Scientist: The target is a glutathione S-transferase family protein from Marinospirillum sp., with this sequence: MKLYGSLTSPYVRRLRIWLEHTDYEFVALDIFSPEGRKTLEAVSPARKIPLLKLGKDTVYDSRMIFNYLNRKLQRETLDLDDENALTLIDEANQAFVHLFLLSKSGIDVQQDALYFNLQRERISNLMLHLEGMVAAGHFKQWNYPAICLYCLLDWVDFRELDQLDSTPALKDFRDHHLSHEYVKKTDPRLNT

The starting design is a 92-residue minibinder: MDLSKMSRRARERYLKRRLKYTRDLKEIYAWRGNKAKEKVREIRRDLRSGKRKQSKEVDEKIEGFKKYARQSKRRYNALSRREKELKRLLRQ

In silico complex, binder last:
């Protein structure tokens, strides 16, 4: 079983943490280098990480890889609230990643323009909703939805996109999980 | 949390929990800072021995680890100030 990913992707980190006791090969890619992009093009029509190879199966997308492996491993049962939480976490993560990549491309993402105003509003609304879920007692189990929330929150801190000062329940949630061994082992600050 | 609206026992439990979380966080940032410094030392050792060639990419890695060591130190120091305040509140 081969998992293709980068050491800094929050989408890859979710799976690495969730698979901590599973035997697999991690194929590290630098998706910002020509060599990493070439390798990714050879294995993925979507040109995105993570990507899973298992036997003849190729699975694209972080959430599909979780669903595929969870079906095989029978580790977790997710209800509708869990699935909706994953969707909201993915929406927030995607919006932050888009702004990060635009900024890395030299675009001023703080400008007063329709697209950026809408994205900032969308991110703010998503983060406040996730704040309310944590405050109401959601994410108490260290399961896949909680791992995904952690990876989002730690990634936005890592990339200096949000220090979580306006969402104290999210900040406390992230801080509470910093001590997990595989959280430490996958820390993007120490693996780049 | 409004400490003035809590019973003495509830206030003490709350402050003790906060103190434990603060101490645990301090240890994590101490660990992260030390690991970042170890990464810099490892790169510098590899450069001296010839295992690694000097480049712009290597300089960027060193500066990245130094940045996270400084950040970890700042967060550790802020948590140390919070720890002192929590101890003061517990003595009241």
């Amino acid at each position: 079983m081969k998992l293709y990913g980068s050491l800094t992707s929050p989408y890859v980190r979710r799976l690495r943490i969730w698979l901590e006791h599973t035997d697999y090969e991690f194929v590290a890619l630098d998706i910002f280098s020509p060599e990493g992009r070439k390798t990714l093009e050879a294995v993925s029509p979507a040109r995105k990480i993570p990507l899973l190879k298992l036997g003849k199966d190729t699975v694209y997308d972080s959430r599909m890889i979780f669903n595929y492996l969870n079906r095989k491993l029978q580790r977790e049962t997710l209800d509708l609230d869990d699935e909706n939480a994953l969707t909201l976490i993915d929406e927030a993560n995607q919006a932050f990643v888009h702004l990060f990549l635009l900024s890395k491309s030299g675009i001023d993402v703080q400008q007063d323009a329709l697209y950026f105003n809408l994205q900032r509003e969308r991110i703010s609304n998503l983060m406040l909703h996730l704040e309310g879920m944590v405050a109401a007692g959601h994410f108490k189990q260290w399961n896949y939805p909680a791992i995904c929330l952690y990876c989002l929150l730690d990634w936005v801190d890592f990339r200096e996109l949000d220090q979580l000062d306006s969402t104290p329940a999210l900040k406390d949630f992230r801080d509470h999980h910093l001590s997990h061994e595989y959280v430490k082992k996958t820390d993007p600050r120490l693996n780049t | 949390m409004d400490l003035s609206k809590m019973s003495r026992r509830a206030r003490e439990r709350y402050l003790k929990r906060r103190l434990k979380y603060t101490r645990d966080l301090k240890e994590i940032y101490a660990w992260r800072g030390n690991k970042a410094k170890e990464k810099v030392r490892e790169i510098r050792r590899d450069l001296r021995s010839g295992k690694r060639k000097q480049s712009k990419e290597v300089d960027e890695k060193i500066e990245g680890f130094k940045k996270y060591a400084r950040q970890s130190k700042r967060r550790y120091n802020a948590l140390s100030r919070r720890e002192k305040e929590l101890k003061r509140l517990l003595r009241q």

Colleague: All the structures and binding outcomes here are computational predictions, not measurements.

Scientist: What happens with K35Q, in the binder's first helix?

Colleague: Predicted binding is essentially unchanged, so the starting design remains the running best. The lysine rests against the target's L190, and glutamine does the same. That contact probably depends on the carbon stem both side chains share, with little need for a positive tip.

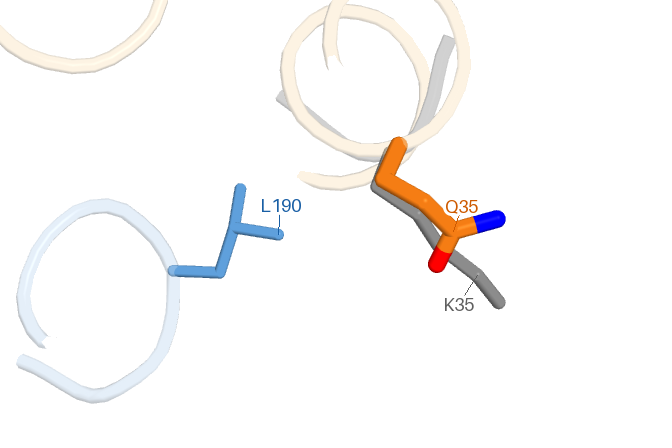
The binder's K35Q change beside target L190, with the old side chain in gray, the new one in orange and the target in blue. Each close-up shows one of several predicted models, with close polar atoms joined by dashes; the description keeps to bonds found in a majority of the models.

Scientist: How about Y29L, in the same helix?

Colleague: It ranks about level with the running best and isn't kept. Tyrosine lies against target L178, whereas leucine finds no lasting partner. Elsewhere, binder R32 loses its salt bridge to target D187 and its contact with R189, while binder Y68 gains a hydrogen bond to D187 and packing against D187 and L190. Those shifts may offset one another.

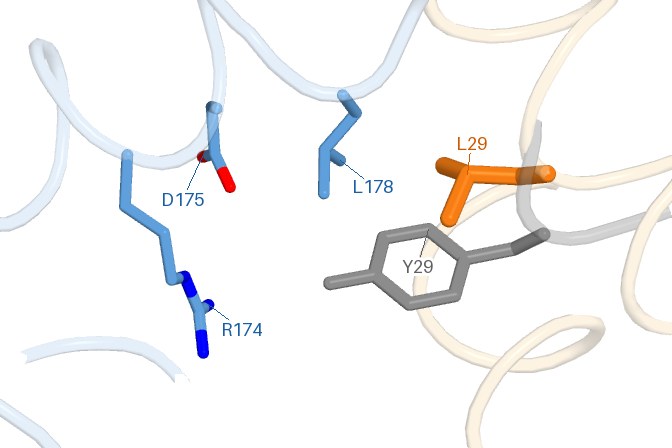
Binder change Y29L, shown with target R174, D175 and L178.

Scientist: In the binder's second helix, what does R75M do?

Colleague: Predicted binding is much weaker. Arginine forms a salt bridge with target D157 and a hydrogen bond with target Q163. Methionine is also long and flexible, but has neither the charge nor the hydrogen-bond donors, and it holds no stable contact. Binder Y68 shifts too, leaving target F158 and picking up D187 and L190. Losing the arginine's polar interactions is the likely cost.

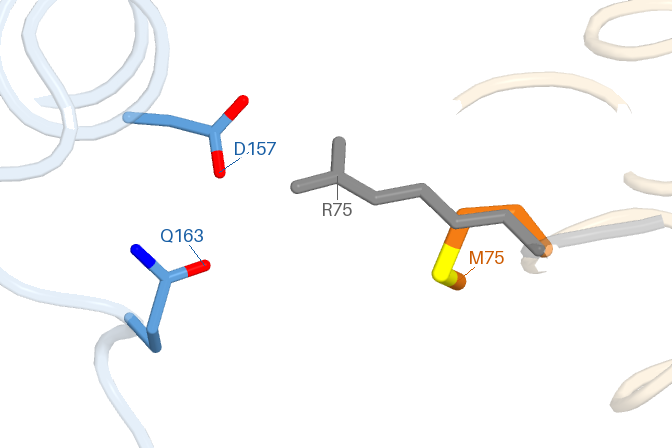
Binder change R75M, with target D157 and Q163.

Scientist: And the candidate with L25R, in the first helix?

Colleague: That ranks far lower. Leucine sits against target D175, and arginine keeps that contact while adding a salt bridge to it, so the contacts alone don't explain the drop. Perhaps confining a long, charged side chain and stripping away its water costs more than the pairing returns. A new salt bridge doesn't guarantee a better design.

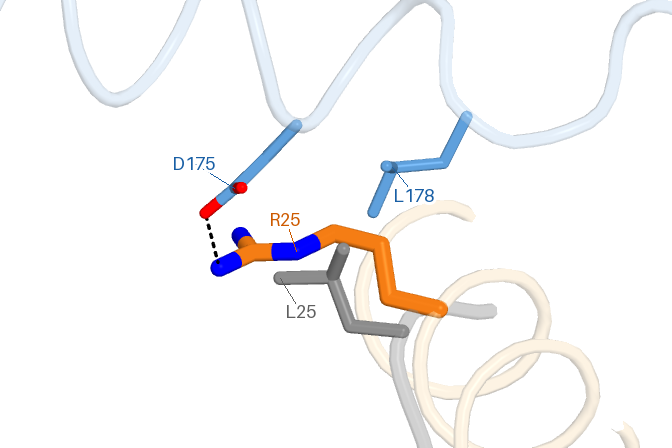
Target D175 and L178 around the binder's L25R change.

Scientist: What if the second helix gets an aromatic ring, with R75F?

Colleague: The candidate falls far below the running best. Phenylalanine can't reproduce the arginine's bonds to target D157 and Q163, and the prediction gives no reliable placement, so its contacts can't be described. Together with methionine, it suggests that hydrophobic bulk is a poor substitute for a positive charge facing that aspartate.

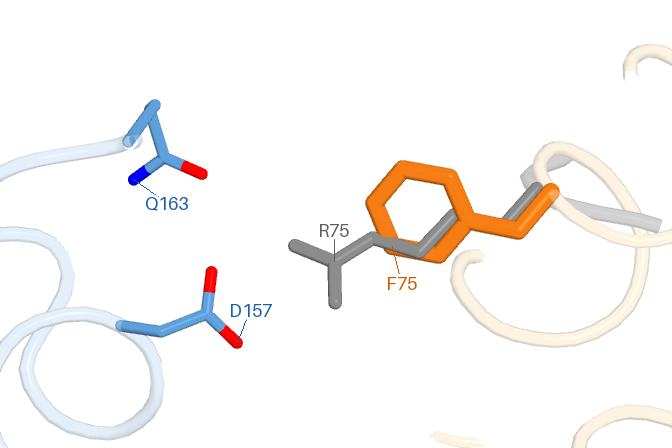
Binder change R75F, alongside target D157 and Q163.

Scientist: How does A36R fare, in the first helix?

Colleague: It weakens predicted binding sharply. The alanine only grazes target L190, and with arginine the bound arrangement is too uncertain to interpret. A large side chain may be hard to accommodate, or its charge may be unwelcome near target R189, but both ideas are guesses.

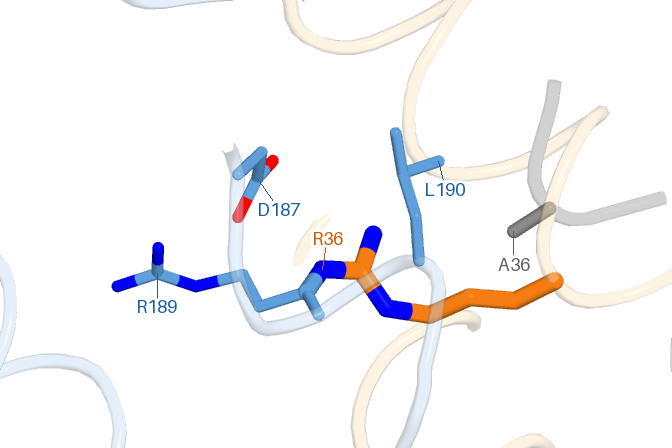
The binder's A36R change with target D187, R189 and L190.

Scientist: What comes of L25V?

Colleague: There's no appreciable difference in rank, and leucine stays. Valine is shorter, yet it still packs against target D175. Set beside the arginine result, this suggests that a compact, nonpolar side chain is enough here, even though its neighbor on the target is acidic.

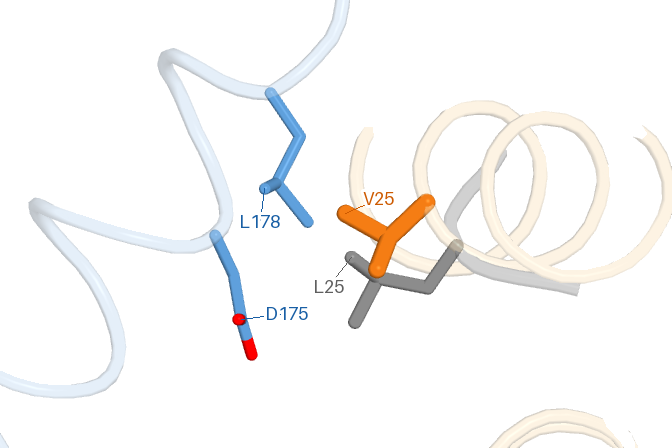
Binder change L25V, shown with target D175 and L178.

Scientist: K61E reverses a charge in the second helix. Where does that land?

Colleague: About even with the running best, so it isn't carried forward. Lysine just brushes target T192, and glutamate makes a similarly faint contact with target N191. Neither forms a salt bridge at this edge of the interface, which may be why the sign of the charge matters so little.

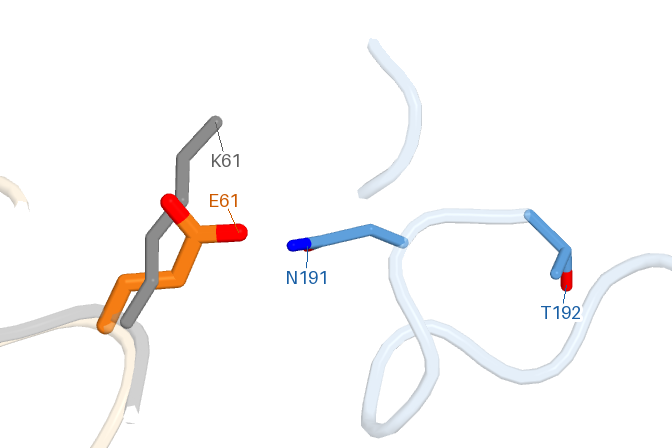
Target N191 and T192 near the binder's K61E change.

Scientist: And R32L, in the first helix?

Colleague: Predicted binding is far weaker. Arginine pairs with the negative charge of target D187 and lies along target R189, despite their like charges. Leucine gives up both interactions and settles against target L190, while binder Y29 gains a hydrogen bond to target R174. These new contacts apparently can't make up for the lost salt bridge and packing.

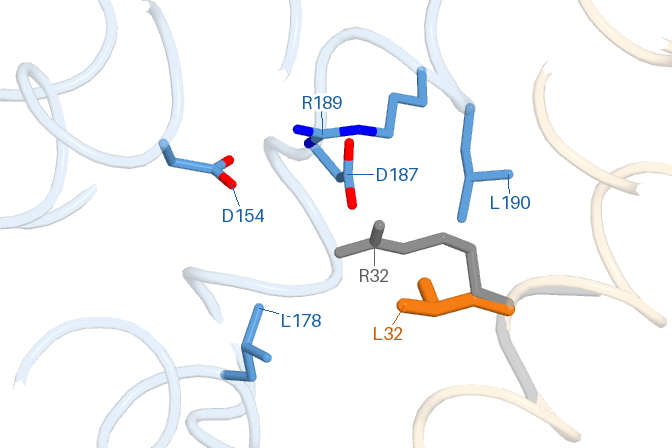
Binder change R32L among target D154, L178, D187, R189 and L190.

Scientist: What does histidine do in the second helix, as K61H?

Colleague: This candidate ranks lower. The lysine's glancing contact with target T192 disappears, histidine finds no consistent replacement, and binder R32 ends up near the like-charged target R174. That repulsion might contribute, though the explanation is thin. Simply losing the lysine is unlikely to be the cause, since glutamate is tolerated.

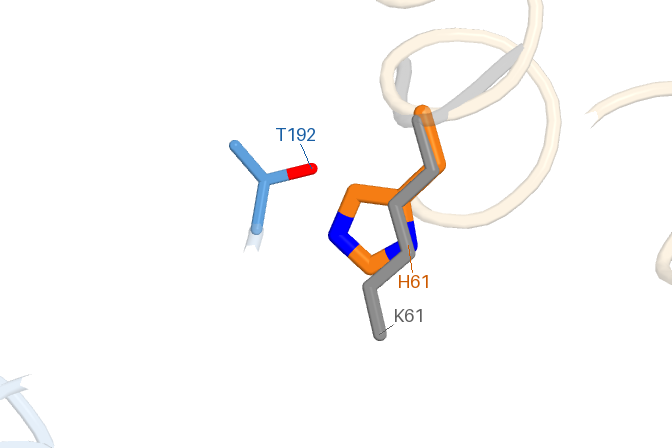
The binder's K61H change and target T192.

Scientist: How does Y21L, in the first helix, compare?

Colleague: Predicted binding is stronger, and this becomes the running best. Tyrosine makes only marginal contact with target H176, whereas leucine packs against it. The smaller, branched side chain seems to fit the histidine ring better, so shape may count for more than size at this spot.

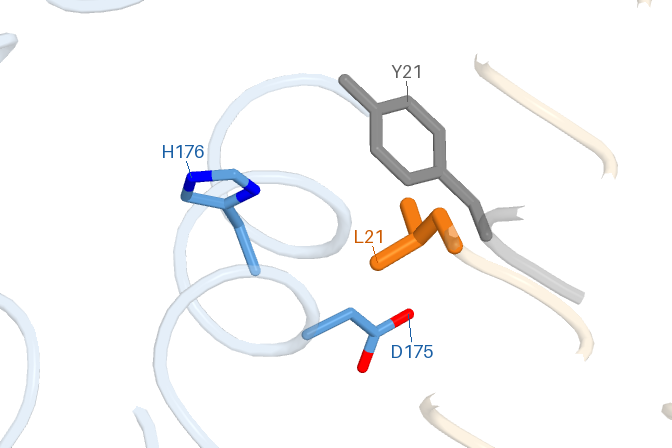
Binder change Y21L, with target D175 and H176.

Scientist: With Y21L carried forward, what does L25Y do one helical turn along?

Colleague: It ranks below the new running best. Tyrosine keeps the leucine's contact with target D175 and also reaches H176. Binder Y29 and R75 gain hydrogen bonds to target D175 and Q163, respectively, and R75 is no longer close to target R189. However, binder F65 loses its packing against target L190. The ring may shift how the binder sits, which would fit a position that takes leucine or valine more readily than tyrosine or arginine.

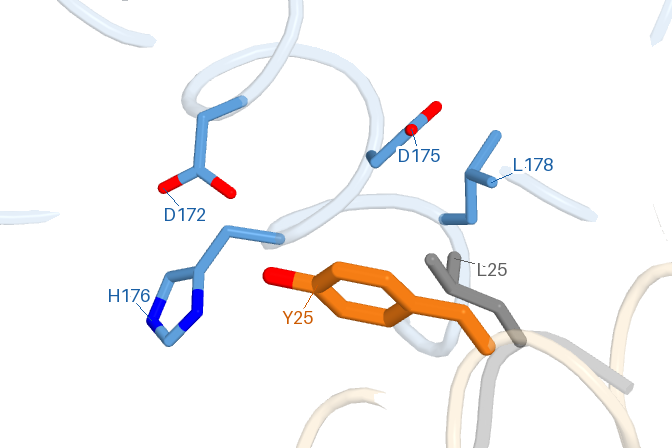
Binder change L25Y amid target D172, D175, H176 and L178.

Scientist: What about K56R, in the second helix?

Colleague: Predicted binding holds steady, and the change isn't adopted. Neither lysine nor arginine makes a persistent contact with the target. The swap also preserves the positive charge, so there is presumably little for the target to sense.

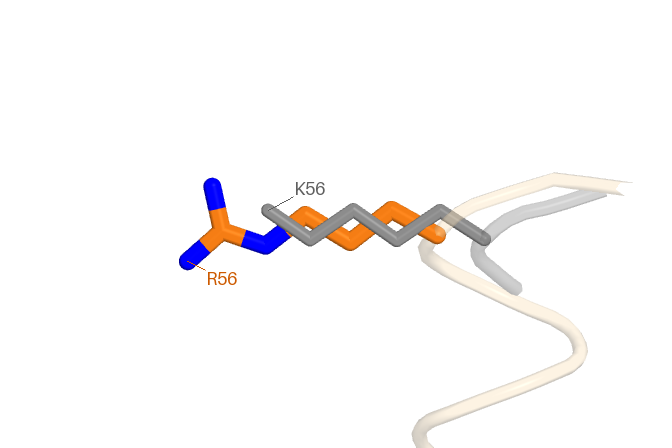
The binder's K56R change, with no target residue near enough to be drawn.

Scientist: And K67N, further along that helix?

Colleague: That gives weaker predicted binding. Lysine forms a salt bridge with target E160, in a loop, while the shorter, neutral asparagine has no stable partner. Binder F65 also comes away from target L190, and binder R75 is no longer near target R189. The missing salt bridge is a plausible cause, possibly compounded by the lost packing.

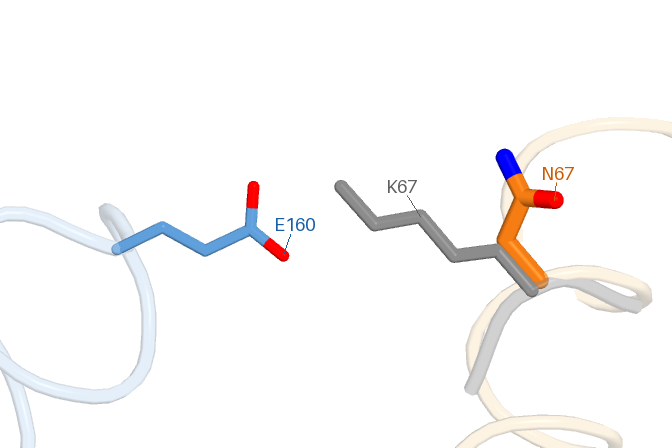
Binder change K67N, shown with target E160.

Scientist: Back in the first helix, how does Y29K turn out?

Colleague: It ranks much lower. In the running best, the tyrosine only skims target R174 and L178, and lysine keeps just a light touch on L178. So small a difference in contacts doesn't account for so large a drop. Since leucine is tolerated here in the starting design, the ring seems dispensable, and the trouble may be a positive charge near the target's arginine and nonpolar leucine.

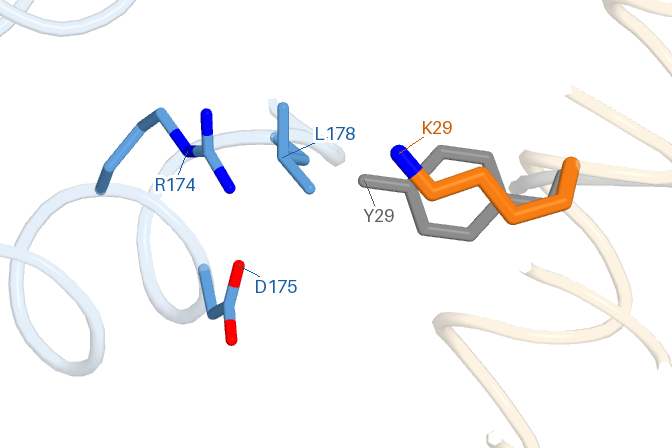
Target R174, D175 and L178 around the binder's Y29K change.

Scientist: What is the effect of Y68E, in the second helix?

Colleague: Predicted binding becomes much weaker. Tyrosine packs against both F158 and R189 on the target, and glutamate retains only the R189 contact, without forming a salt bridge. An aromatic ring offers a broad surface to both a phenylalanine and an arginine, and a small acidic group probably can't fill that double role.

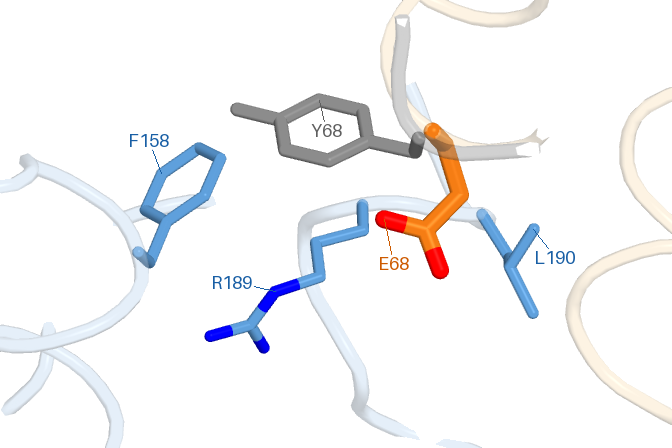
Binder change Y68E, with target F158, R189 and L190.

Scientist: How does the charge reversal K67E do, right next door?

Colleague: The candidate ranks lower than the running best. The lysine's salt bridge to target E160 is gone, and glutamate makes no lasting contact. Asparagine and glutamate both lower the rank, which points to their shared loss of the positive charge, with no need to invoke repulsion from E160.

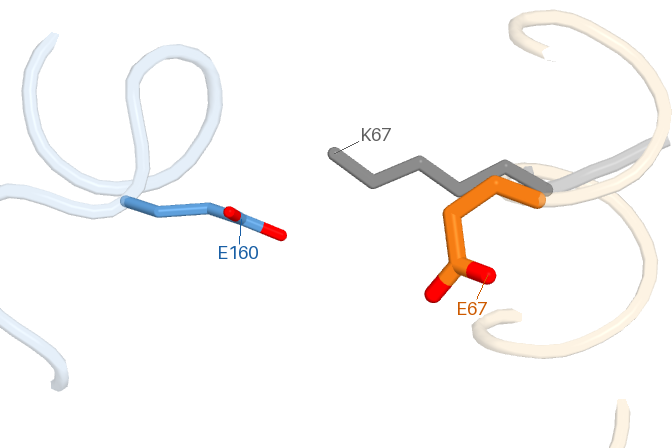
The binder's K67E change alongside target E160.

Scientist: What does I28F do in the first helix?

Colleague: It ranks higher and takes over as the running best. Isoleucine contacts target L178 and S179, while phenylalanine keeps L178 and trades S179 for K184. Its larger ring plausibly spans the leucine and the carbon stem of that lysine. Binder R32 also gains packing against target L190, and binder K61 against target T192, so some of the benefit may come from closer seating elsewhere.

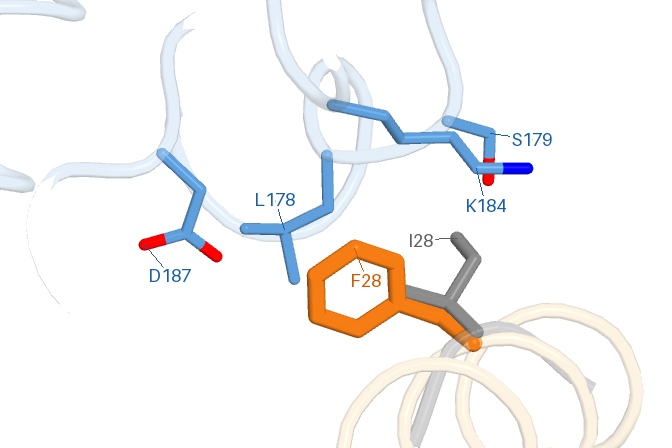
Binder change I28F among target L178, S179, K184 and D187.

Scientist: Which design is best overall?

Colleague: The one carrying Y21L and I28F. It ranks far higher than the starting design, and its interface is predicted with confidence. Its sequence is: MDLSKMSRRARERYLKRRLKLTRDLKEFYAWRGNKAKEKVREIRRDLRSGKRKQSKEVDEKIEGFKKYARQSKRRYNALSRREKELKRLLRQ

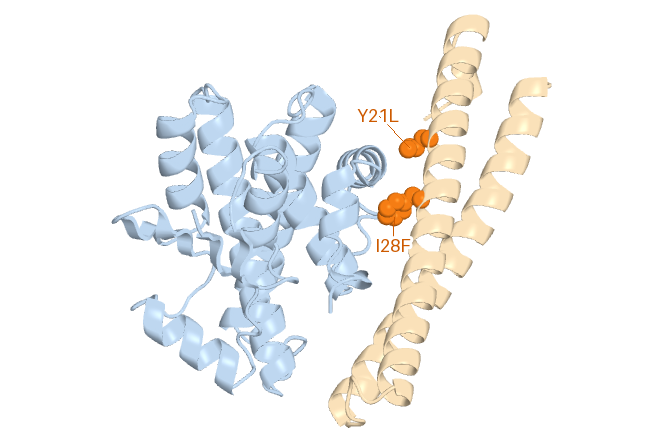
The whole final complex, with the target in pale blue, the binder in pale orange and the side chains changed by Y21L and I28F as orange spheres.

Scientist: So what does this target want from a binder?

Colleague: The predictions favor nonpolar side chains sized to their sites along the binder's first helix. That means leucine at 21 against target D175 and H176, leucine or valine at 25 against D175, and phenylalanine at 28 against target L178 and K184. In the second helix, they favor keeping the aromatic Y68 on target F158 and R189, where it also hydrogen-bonds to the backbone of F158 in the final design.

They also favor positive charges that meet particular acidic residues: binder R32 with target D187, binder R75 with target D157, and binder K67 with target E160. Replacing either arginine costs more than replacing the lysine. In the final design, binder R18 also pairs with target D172, and binder W31 and F65 pack against target L190, though no candidate tests those positions.

There is some latitude for glutamine at binder position 35, arginine at 56, leucine at 29 and glutamate at 61. The changes to avoid, by these predictions, are replacing R32, R75 or K67 with side chains that can't form their salt bridges, or putting arginine or tyrosine at 25, lysine at 29, arginine at 36, histidine at 61 or glutamate at 68. The predicted gains come from keeping the existing charge pairs and refining the nonpolar fit beside them.